# Side-chain changes in a minibinder designed against a MarR family regulator

The target was a MarR family winged helix-turn-helix transcriptional regulator from Mycobacteriales: MADTLLSVALTIRRRHAAALEPLGLTPWHSRALRTIGRSDEPLRLGDLAARLRIAPRSTTEVVDSLQDEGLVRRTPDPADRRATLVELTDAGRDTLDAVAAAQDGISSEIFGRLDHDERVELRRLLDRAIPETQRVPRRRPARS

The starting design was an 83-residue minibinder: GDDDRRFYRDRLFDLLRDDPDADAWDLFNYAMDLFFDYLRRRRRRGDDDDDVYLFLVVAIAVAIISAAINDKSYFLNFLRNFA

Backbone model:
């Protein structure tokens, strides 16, 4: 069972990476691109680093790579000209749309292999694999 | 042990809290990364912790379903039920 699940997981991981490769992205870079694109405003590099939970130096490397692909651009922050803002280019926005489409394609393939009853049964079986303590969640963790 | 399982659960949950823009595919890849990080550490330590191994395998299965239905709330509910 565990071997079969891991084989499926590795296959899905490879297909995800392969779907992004023609777009010039790894899954890691696509997460960074999405984080930039979902912001209502251009992001400071420090804010991007915090959202991605990486060091500022690593953030610079990711942004350099995305900029070299023409997917993002840097601009000075009008409110603090010592700070750098990052935002999508038009090509970056088009690329995010292509990523979403590729991911939907993989999701549709997985979904299309299982009918409704099979999905319900799989969810039920996975829920049974949770430890025997079957507490109803009282409230979400409020980790501050 | 239980402390190690809690550590991996908390790392997965922290991704959801610290990056609300992460999608179900980001969570799937992160769970896979943690699983291989655990296997690498286990091999070095020679410590065989079946509880952590089983937790991560089930977390990967839940993450696959979450990605397939594009609904990361399913994964969040799984993590909360391990609390």
């Amino acid at each position: 069972m565990a071997d079969t699940l891991l084989s499926v997981a590795l296959t899905i991981r490879r297909r995800h990476a392969a779907a992004l490769e023609p777009l010039g992205l790894t899954p890691w870079h696509s997460r960074a691109l999405r984080t930039i694109g979902r912001s209502d405003e251009p992001l400071r590099l420090g804010d991007l680093a915090a959202r991605l939970r990486i060091a500022p130096r690593s953030t610079t490397e990711v942004v350099d790579s995305l900029q070299d692909e023409g997917l993002v651009r840097r601009t000075p922050d009008p409110a603090d000209r010592r700070a750098t803002l990052v935002e999508l280019t038009d090509a970056g926005r088009d690329t995010l749309d292509a990523v979403a489409a590729a991911q939907d394609g993989i999701s549709s393939e997985i979904f299309g292999r299982l009918d409704h009853d099979e999905r319900v049964e799989l969810r039920r079986l996975l829920d049974r694999a949770i430890p025997e303590t079957q507490r109803v969640p009282r409230r979400r963790p409020a980790r501050s | 042990g239980d402390d190690d399982r809690r550590f991996y659960r908390d790392r997965l949950f922290d991704l959801l809290r610290d990056d609300p823009d992460a999608d179900a595919w980001d969570l799937f890849n992160y769970a896979m990364d943690l699983f291989f990080d655990y296997l690498r550490r286990r091999r070095r330590r020679g410590d065989d912790d079946d509880d952590v191994y089983l937790f991560l395998v089930v977390a990967i299965a839940v993450a696959i379903i979450s990605a397939a239905i594009n609904d990361k709330s399913y994964f969040l509910n799984f993590l909360r039920n391990f609390a």

All structures and binding effects described here were computed, and none was measured.

The site had a hydrophobic part and a charged part. Helices 2 and 3 of the binder lay across the target's first helix, covering Leu5, Leu6, Ala9, Leu10 and Ile12, while helix 4 reached target Arg123 and Ile130. Alongside, aspartates from binder helices 1 and 2 and the loop between them faced target Arg13, Arg31, Arg34, Arg38, Arg51 and Arg53. Each trial altered the working design, meaning the best one found up to that point, and was compared with it.

## The target's first helix and the polar rim

Carrying I60F, the binder of the first trial was predicted to attach less firmly. Ile60, in binder helix 3, had only grazed target Leu6 and Ala9. The phenylalanine rested against Ala9, but binder Asp23 lost its packing against target Arg34. A rigid ring may have been too bulky here, and the change was dropped.

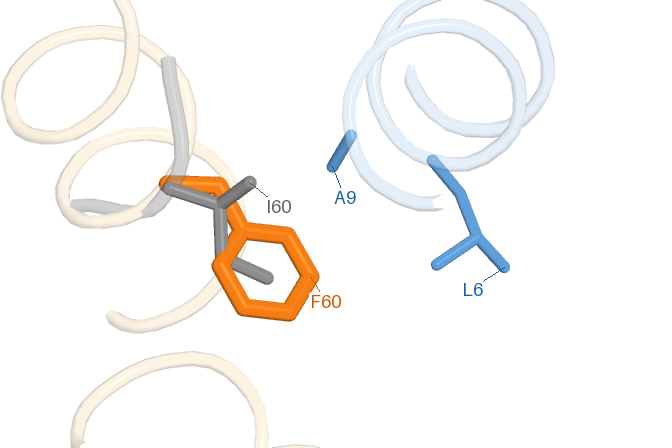
The I60F change beside target Leu6 and Ala9, with the old side chain in gray, the new one in orange and target residues in blue. Here and below, any dashes link polar atoms that lie close in one sampled model; only those that persist from model to model count as bonds in the text.

For I64K, predicted binding moved sharply downward. Ile64, a turn further along helix 3, had lain against target Ala9 and Ile12, whereas the lysine touched Val8 and Ile12. Placing a charge among these nonpolar residues probably cost it its surrounding water without supplying a partner. Isoleucine stayed.

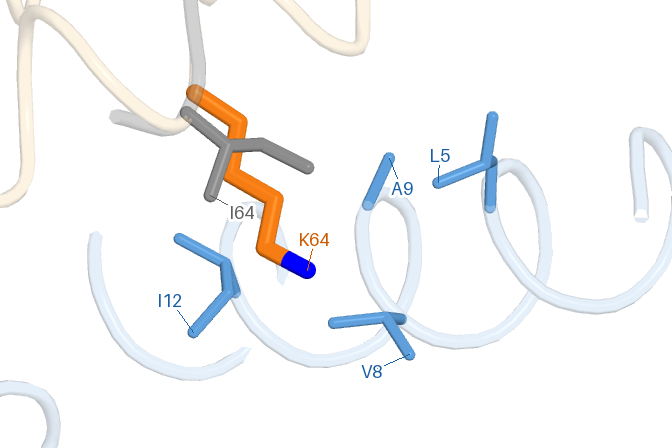
The I64K change with target Leu5, Val8, Ala9 and Ile12.

With D10E, the modelled association seemed to hold. Neither acid made a steady contact with the target from this position in binder helix 1, so the extra methylene presumably had little to act on. The working design kept Asp10.

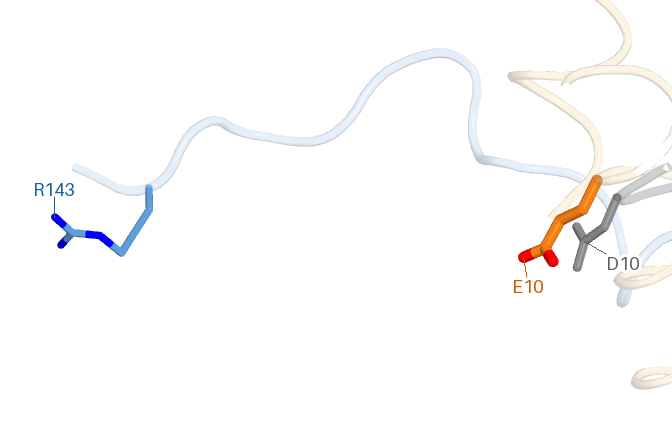
The D10E change with target Arg143.

The W25N variant was expected to bind less tightly. Trp25, in binder helix 2, had nestled among target Ile12, His16, Gln103 and Ile106. Asparagine still touched Gln103 and hydrogen-bonded to Asp104 and Ser107, but gave up the rest of that pocket. The binder shifted on the target, and its Asp19 lost a salt bridge to target Arg31. The new hydrogen bonds apparently could not replace the broad indole surface, so tryptophan was retained.

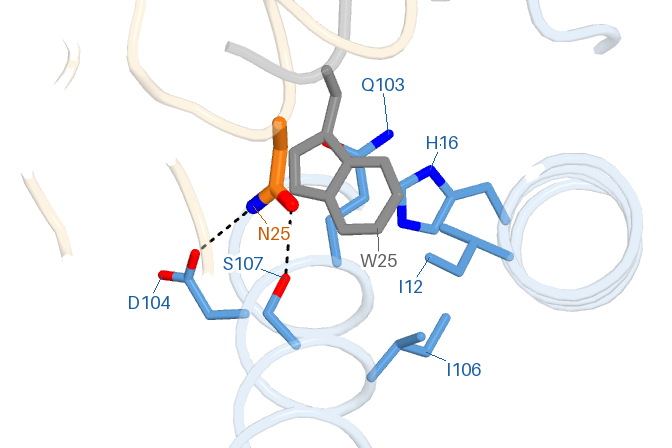
The W25N change among target Ile12, His16, Gln103, Asp104, Ile106 and Ser107.

The next trial, D26Y, lowered the computed affinity. Binder Asp26 had leaned on target Arg31 and formed a salt bridge with Arg34. Tyrosine kept the contact with Arg31 and added a hydrogen bond to it, but the salt bridge was gone. A negative charge seemed the better match for these arginines, and the aspartate remained.

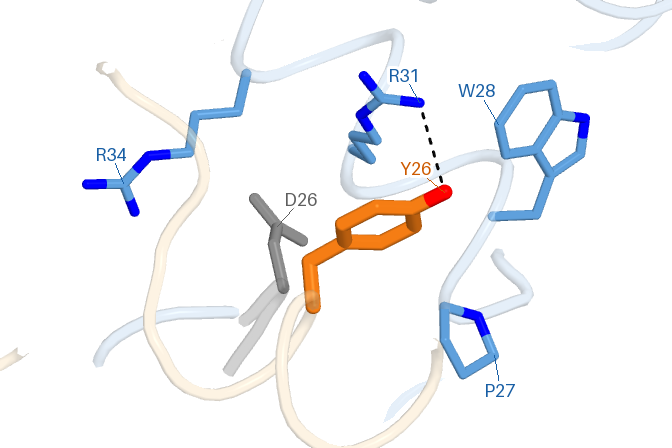
The D26Y change near target Pro27, Trp28, Arg31 and Arg34.

## Helix 3 and its neighbours

With A68L, the predicted association improved. Ala68, late in binder helix 3, had scarcely reached target Ser107. Leucine extended to Ile110 and Phe111, and a backbone hydrogen bond formed with Ser107. Binder Ile69 also met target Phe111, although binder Ile65 left target Leu122. The larger side chain probably covered a hydrophobic patch that alanine had left open, and A68L entered the working design.

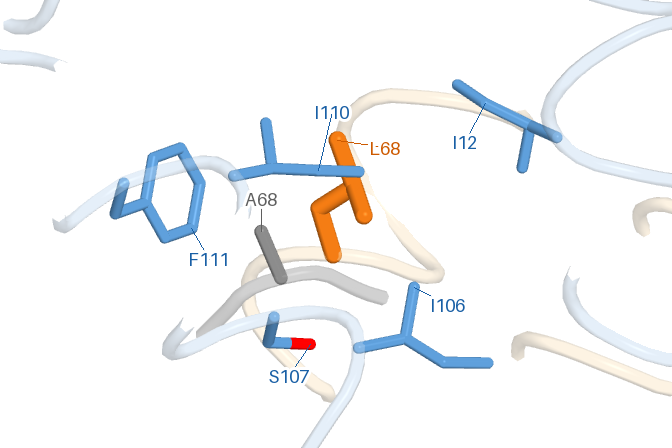
The A68L change facing target Ile12, Ile106, Ser107, Ile110 and Phe111.

Carrying I64A, the binder was predicted to attach more firmly. Alanine kept the contact with target Ile12 and gave up the one with Ala9, which binder Ile60 now took over. Binder Asn29 gained a hydrogen bond to target Arg13, and binder Phe36 came against the same arginine. Together with the lysine result, this suggested that position 64 suited a small nonpolar residue that let its neighbours settle. I64A was carried forward.

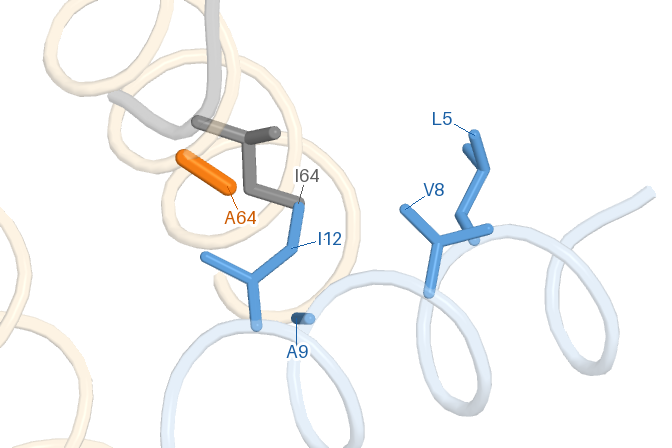
The I64A change with target Leu5, Val8, Ala9 and Ile12.

For M32Y, computed binding moved in neither direction. Met32, in binder helix 2, had touched target Ala9, Leu10 and Arg13, and tyrosine kept all but Ala9. Binder Asp26 gained a salt bridge to target Arg38, while binder Asn29 and Phe36 lost contacts with target Arg13. Gains and losses may have cancelled, and methionine stayed.

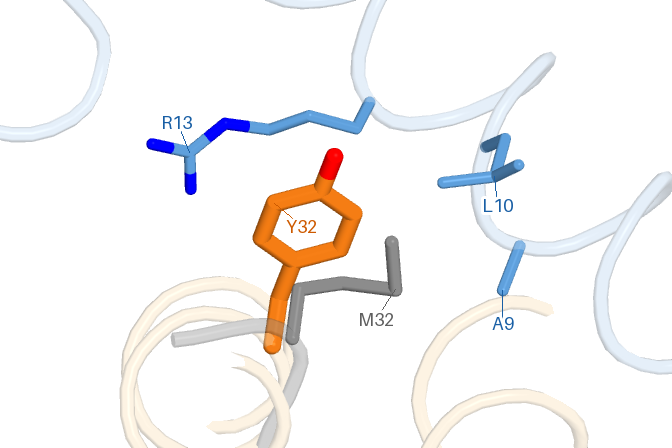
The M32Y change against target Ala9, Leu10 and Arg13.

With M32W, A67V and N77K together, the modelled association deteriorated greatly. Trp32 touched the same target residues as the methionine. Val67, like the alanine before it, brushed target Ser107, and it also grazed Ile12. In helix 4, Asn77 had rested on target Glu132 and Thr133, whereas Lys77 lay against Ile130 and Glu132 and formed a salt bridge with the latter. Some packing between the binder's aspartates and the target's arginines was lost, but the contacts did not explain so large a decline. No single change could be blamed, and all three were discarded.

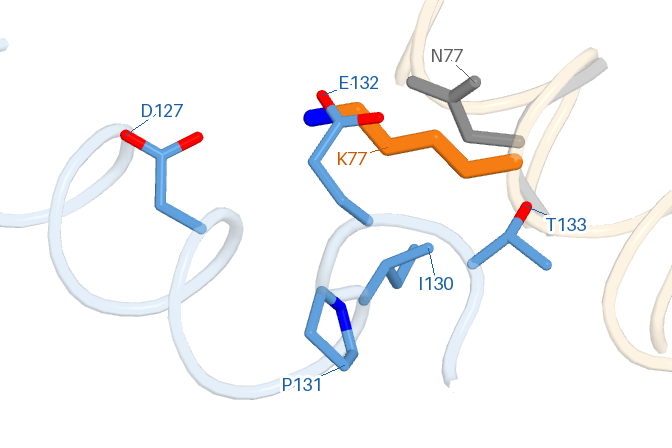
The N77K change near target Asp127, Ile130, Pro131, Glu132 and Thr133.

The A61G variant was expected to hold on about as firmly as the working design. Ala61, in binder helix 3, had sat against target Leu5, while glycine only skimmed Leu5 and Ala9. Binder Val58 came into contact with target Leu5, perhaps making up for the missing methyl group. Alanine was kept.

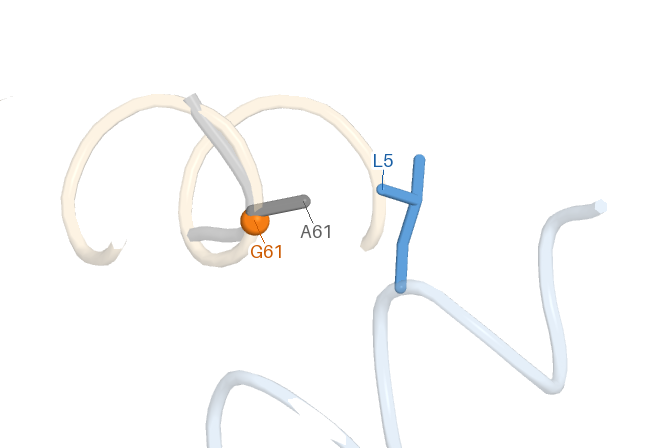
The A61G change beside target Leu5.

## Helix 4 and the edges of the site

N77R left the predicted affinity about level. In place of the asparagine's contacts with target Glu132 and Thr133, arginine formed salt bridges with Asp127 and Glu132 and a hydrogen bond to the Ile130 backbone. Binder Tyr74, however, lost its hold on target Arg123. That loss may have offset the gains, and exposed salt bridges often add little because water competes for the charges. The change was not adopted.

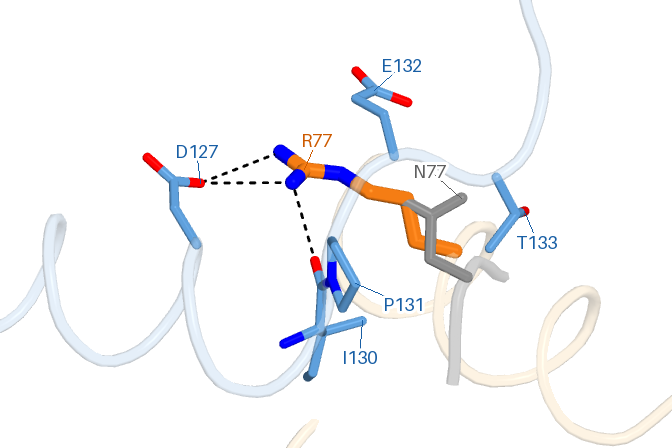
The N77R change near target Asp127, Ile130, Pro131, Glu132 and Thr133.

With D23E, A61S and L68V combined, the modelled association appeared to hold. Glu23, in the binder's first loop, preserved the aspartate's packing and salt bridge with target Arg34. Ser61 stayed against target Leu5 and added a hydrogen bond to its backbone. Val68 retained the leucine's contacts with target Ile12, Ser107, Ile110 and Phe111. Each replacement seemed to do much the same job as its predecessor, though opposing effects could not be excluded. None was carried forward.

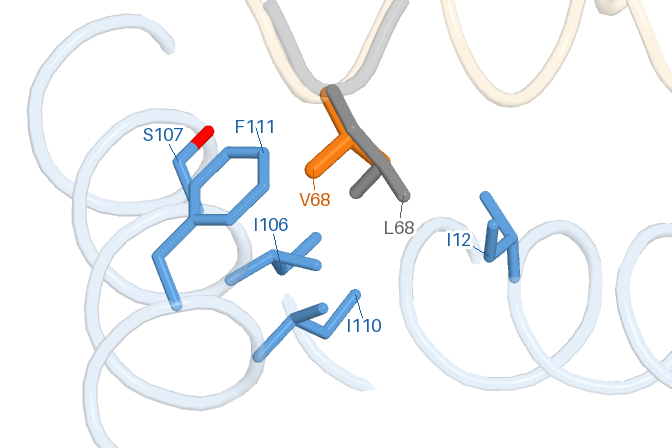
The L68V change facing target Ile12, Ile106, Ser107, Ile110 and Phe111.

Carrying L15Y, N29D and I69L, the binder was predicted to attach more firmly. Leu15, in binder helix 1, had made only glancing contact with target Arg31 and Arg53. Tyrosine lay against both, reached Leu52 and hydrogen-bonded to Arg31. Asn29, in helix 2, had hydrogen-bonded to target Arg13 and His16, and aspartate kept the His16 bond while forming salt bridges with Arg13 and Arg34. Leu69 touched target Phe111, as isoleucine had, and extended to Arg123. Binder Asp23 and Asp26 also gained salt bridges to target Arg38. An added acid and a polar ring plausibly suited this arginine-rich surface, but no change was tested alone. All three entered the working design.

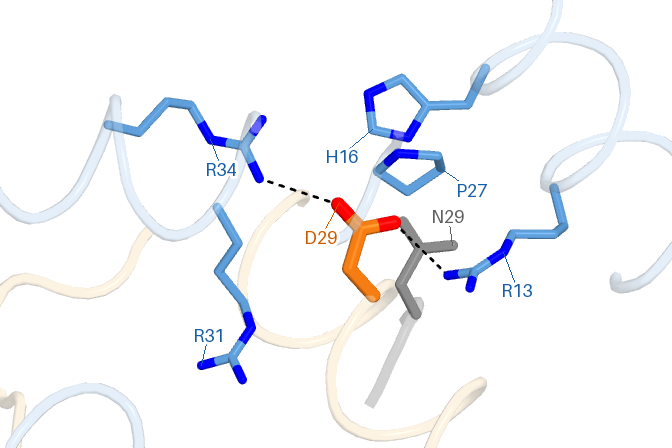
The N29D change among target Arg13, His16, Pro27, Arg31 and Arg34.

For F35Y, computed binding showed no clear movement. Either ring rested on target Leu6 from binder helix 2, and the added hydroxyl found no partner on the target. Binder Leu69 lost touch with target Arg123 at little apparent cost. Phenylalanine stayed.

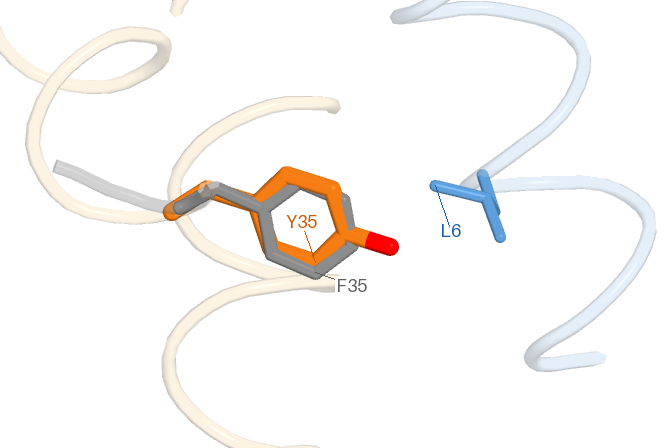
The F35Y change beside target Leu6.

With N81A, the predicted association again seemed to hold. Asn81, near the end of binder helix 4, had hydrogen-bonded to target Thr133 and the Pro131 backbone, whereas alanine made no lasting contact. These peripheral bonds were evidently worth little, and the working design was left unchanged.

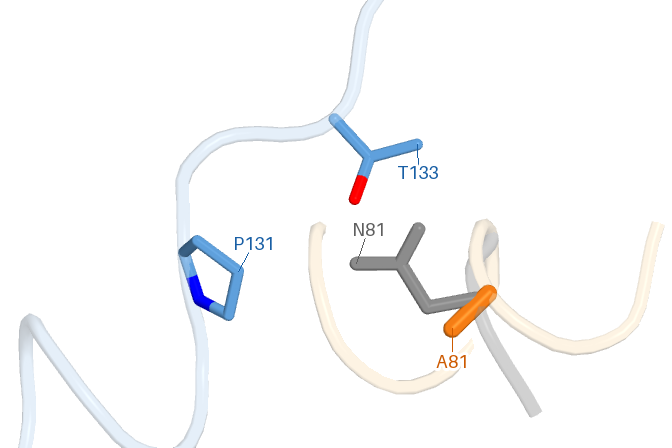
The N81A change near target Pro131 and Thr133.

## The surface around target Ala9

The F28L variant was expected to attach less firmly. Phe28, in binder helix 2, had spanned target Ala9, Ile12 and Arg13, but leucine only brushed Ile12. Binder Asp29 lost its hydrogen bond to target His16, and binder Asp33 its salt bridge to target Arg13. The ring probably both filled this space and steadied the polar contacts around it, so phenylalanine was retained.

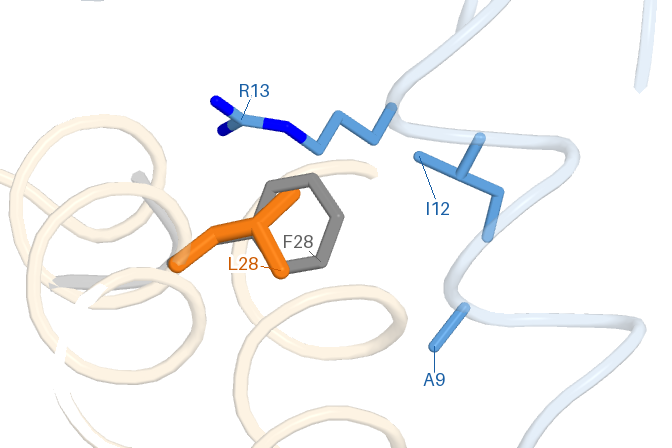
The F28L change against target Ala9, Ile12 and Arg13.

When I60F was tried in the current working design, predicted binding again went down. Ile60 touched target Ala9, and phenylalanine added Leu6 and Leu10. Yet binder Phe28 came away from target Ala9, binder Val57 left target Ala2, and binder Asp33 exchanged its salt bridge with target Arg13 for one with Arg31. The ring seemed to gain its own contacts by displacing its neighbours, and isoleucine stayed.

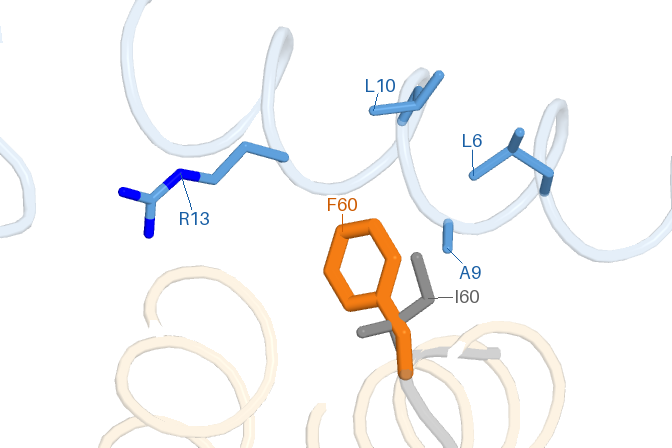
The I60F change with target Leu6, Ala9, Leu10 and Arg13.

## The whole interface

The best design carried L15Y, N29D, I64A, A68L and I69L. It was predicted to bind far better than the starting design, and its interface was modelled with confidence.

Its sequence was: GDDDRRFYRDRLFDYLRDDPDADAWDLFDYAMDLFFDYLRRRRRRGDDDDDVYLFLVVAIAVAAISALLNDKSYFLNFLRNFA

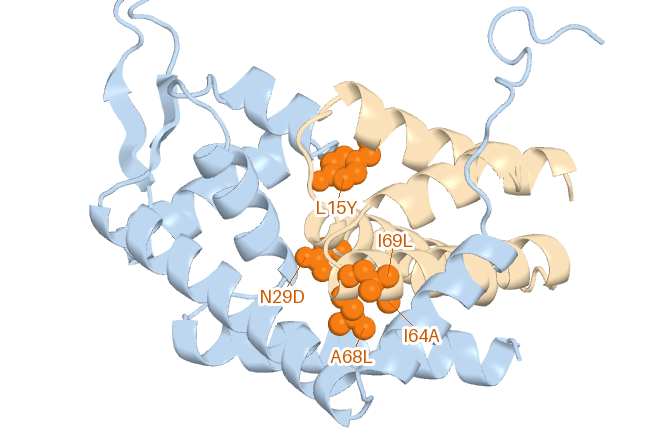
The final complex, with the target in pale blue, the binder in pale orange and the side chains that differ from the start as orange spheres.

The predictions favored a hydrophobic face with side chains sized to their places. Large aromatics suited binder positions 25 and 28, with tryptophan between target Ile12, His16, Gln103 and Ile106, and phenylalanine over Ala9, Ile12 and Arg13. Binder position 68 needed enough nonpolar bulk to reach target Ile110 and Phe111, which leucine supplied and valine appeared to supply in a combined trial. Near the target's first helix, smaller residues fared better: alanine at binder position 64, and isoleucine over phenylalanine at 60.

Against the target's arginines, the predictions favored an acid at binder position 26 and, as a group, binder Tyr15, Asp29 and Leu69, the last lying over target Phe111 and Arg123. Binder positions 10, 35, 61 and 81 tolerated the changes tried, and tyrosine at 32 or arginine at 77 brought no advantage. The predictions argued against lysine at 64, an aromatic ring at 60, shrinking Trp25 or Phe28, removing the charge of Asp26, and combining M32W, A67V and N77K.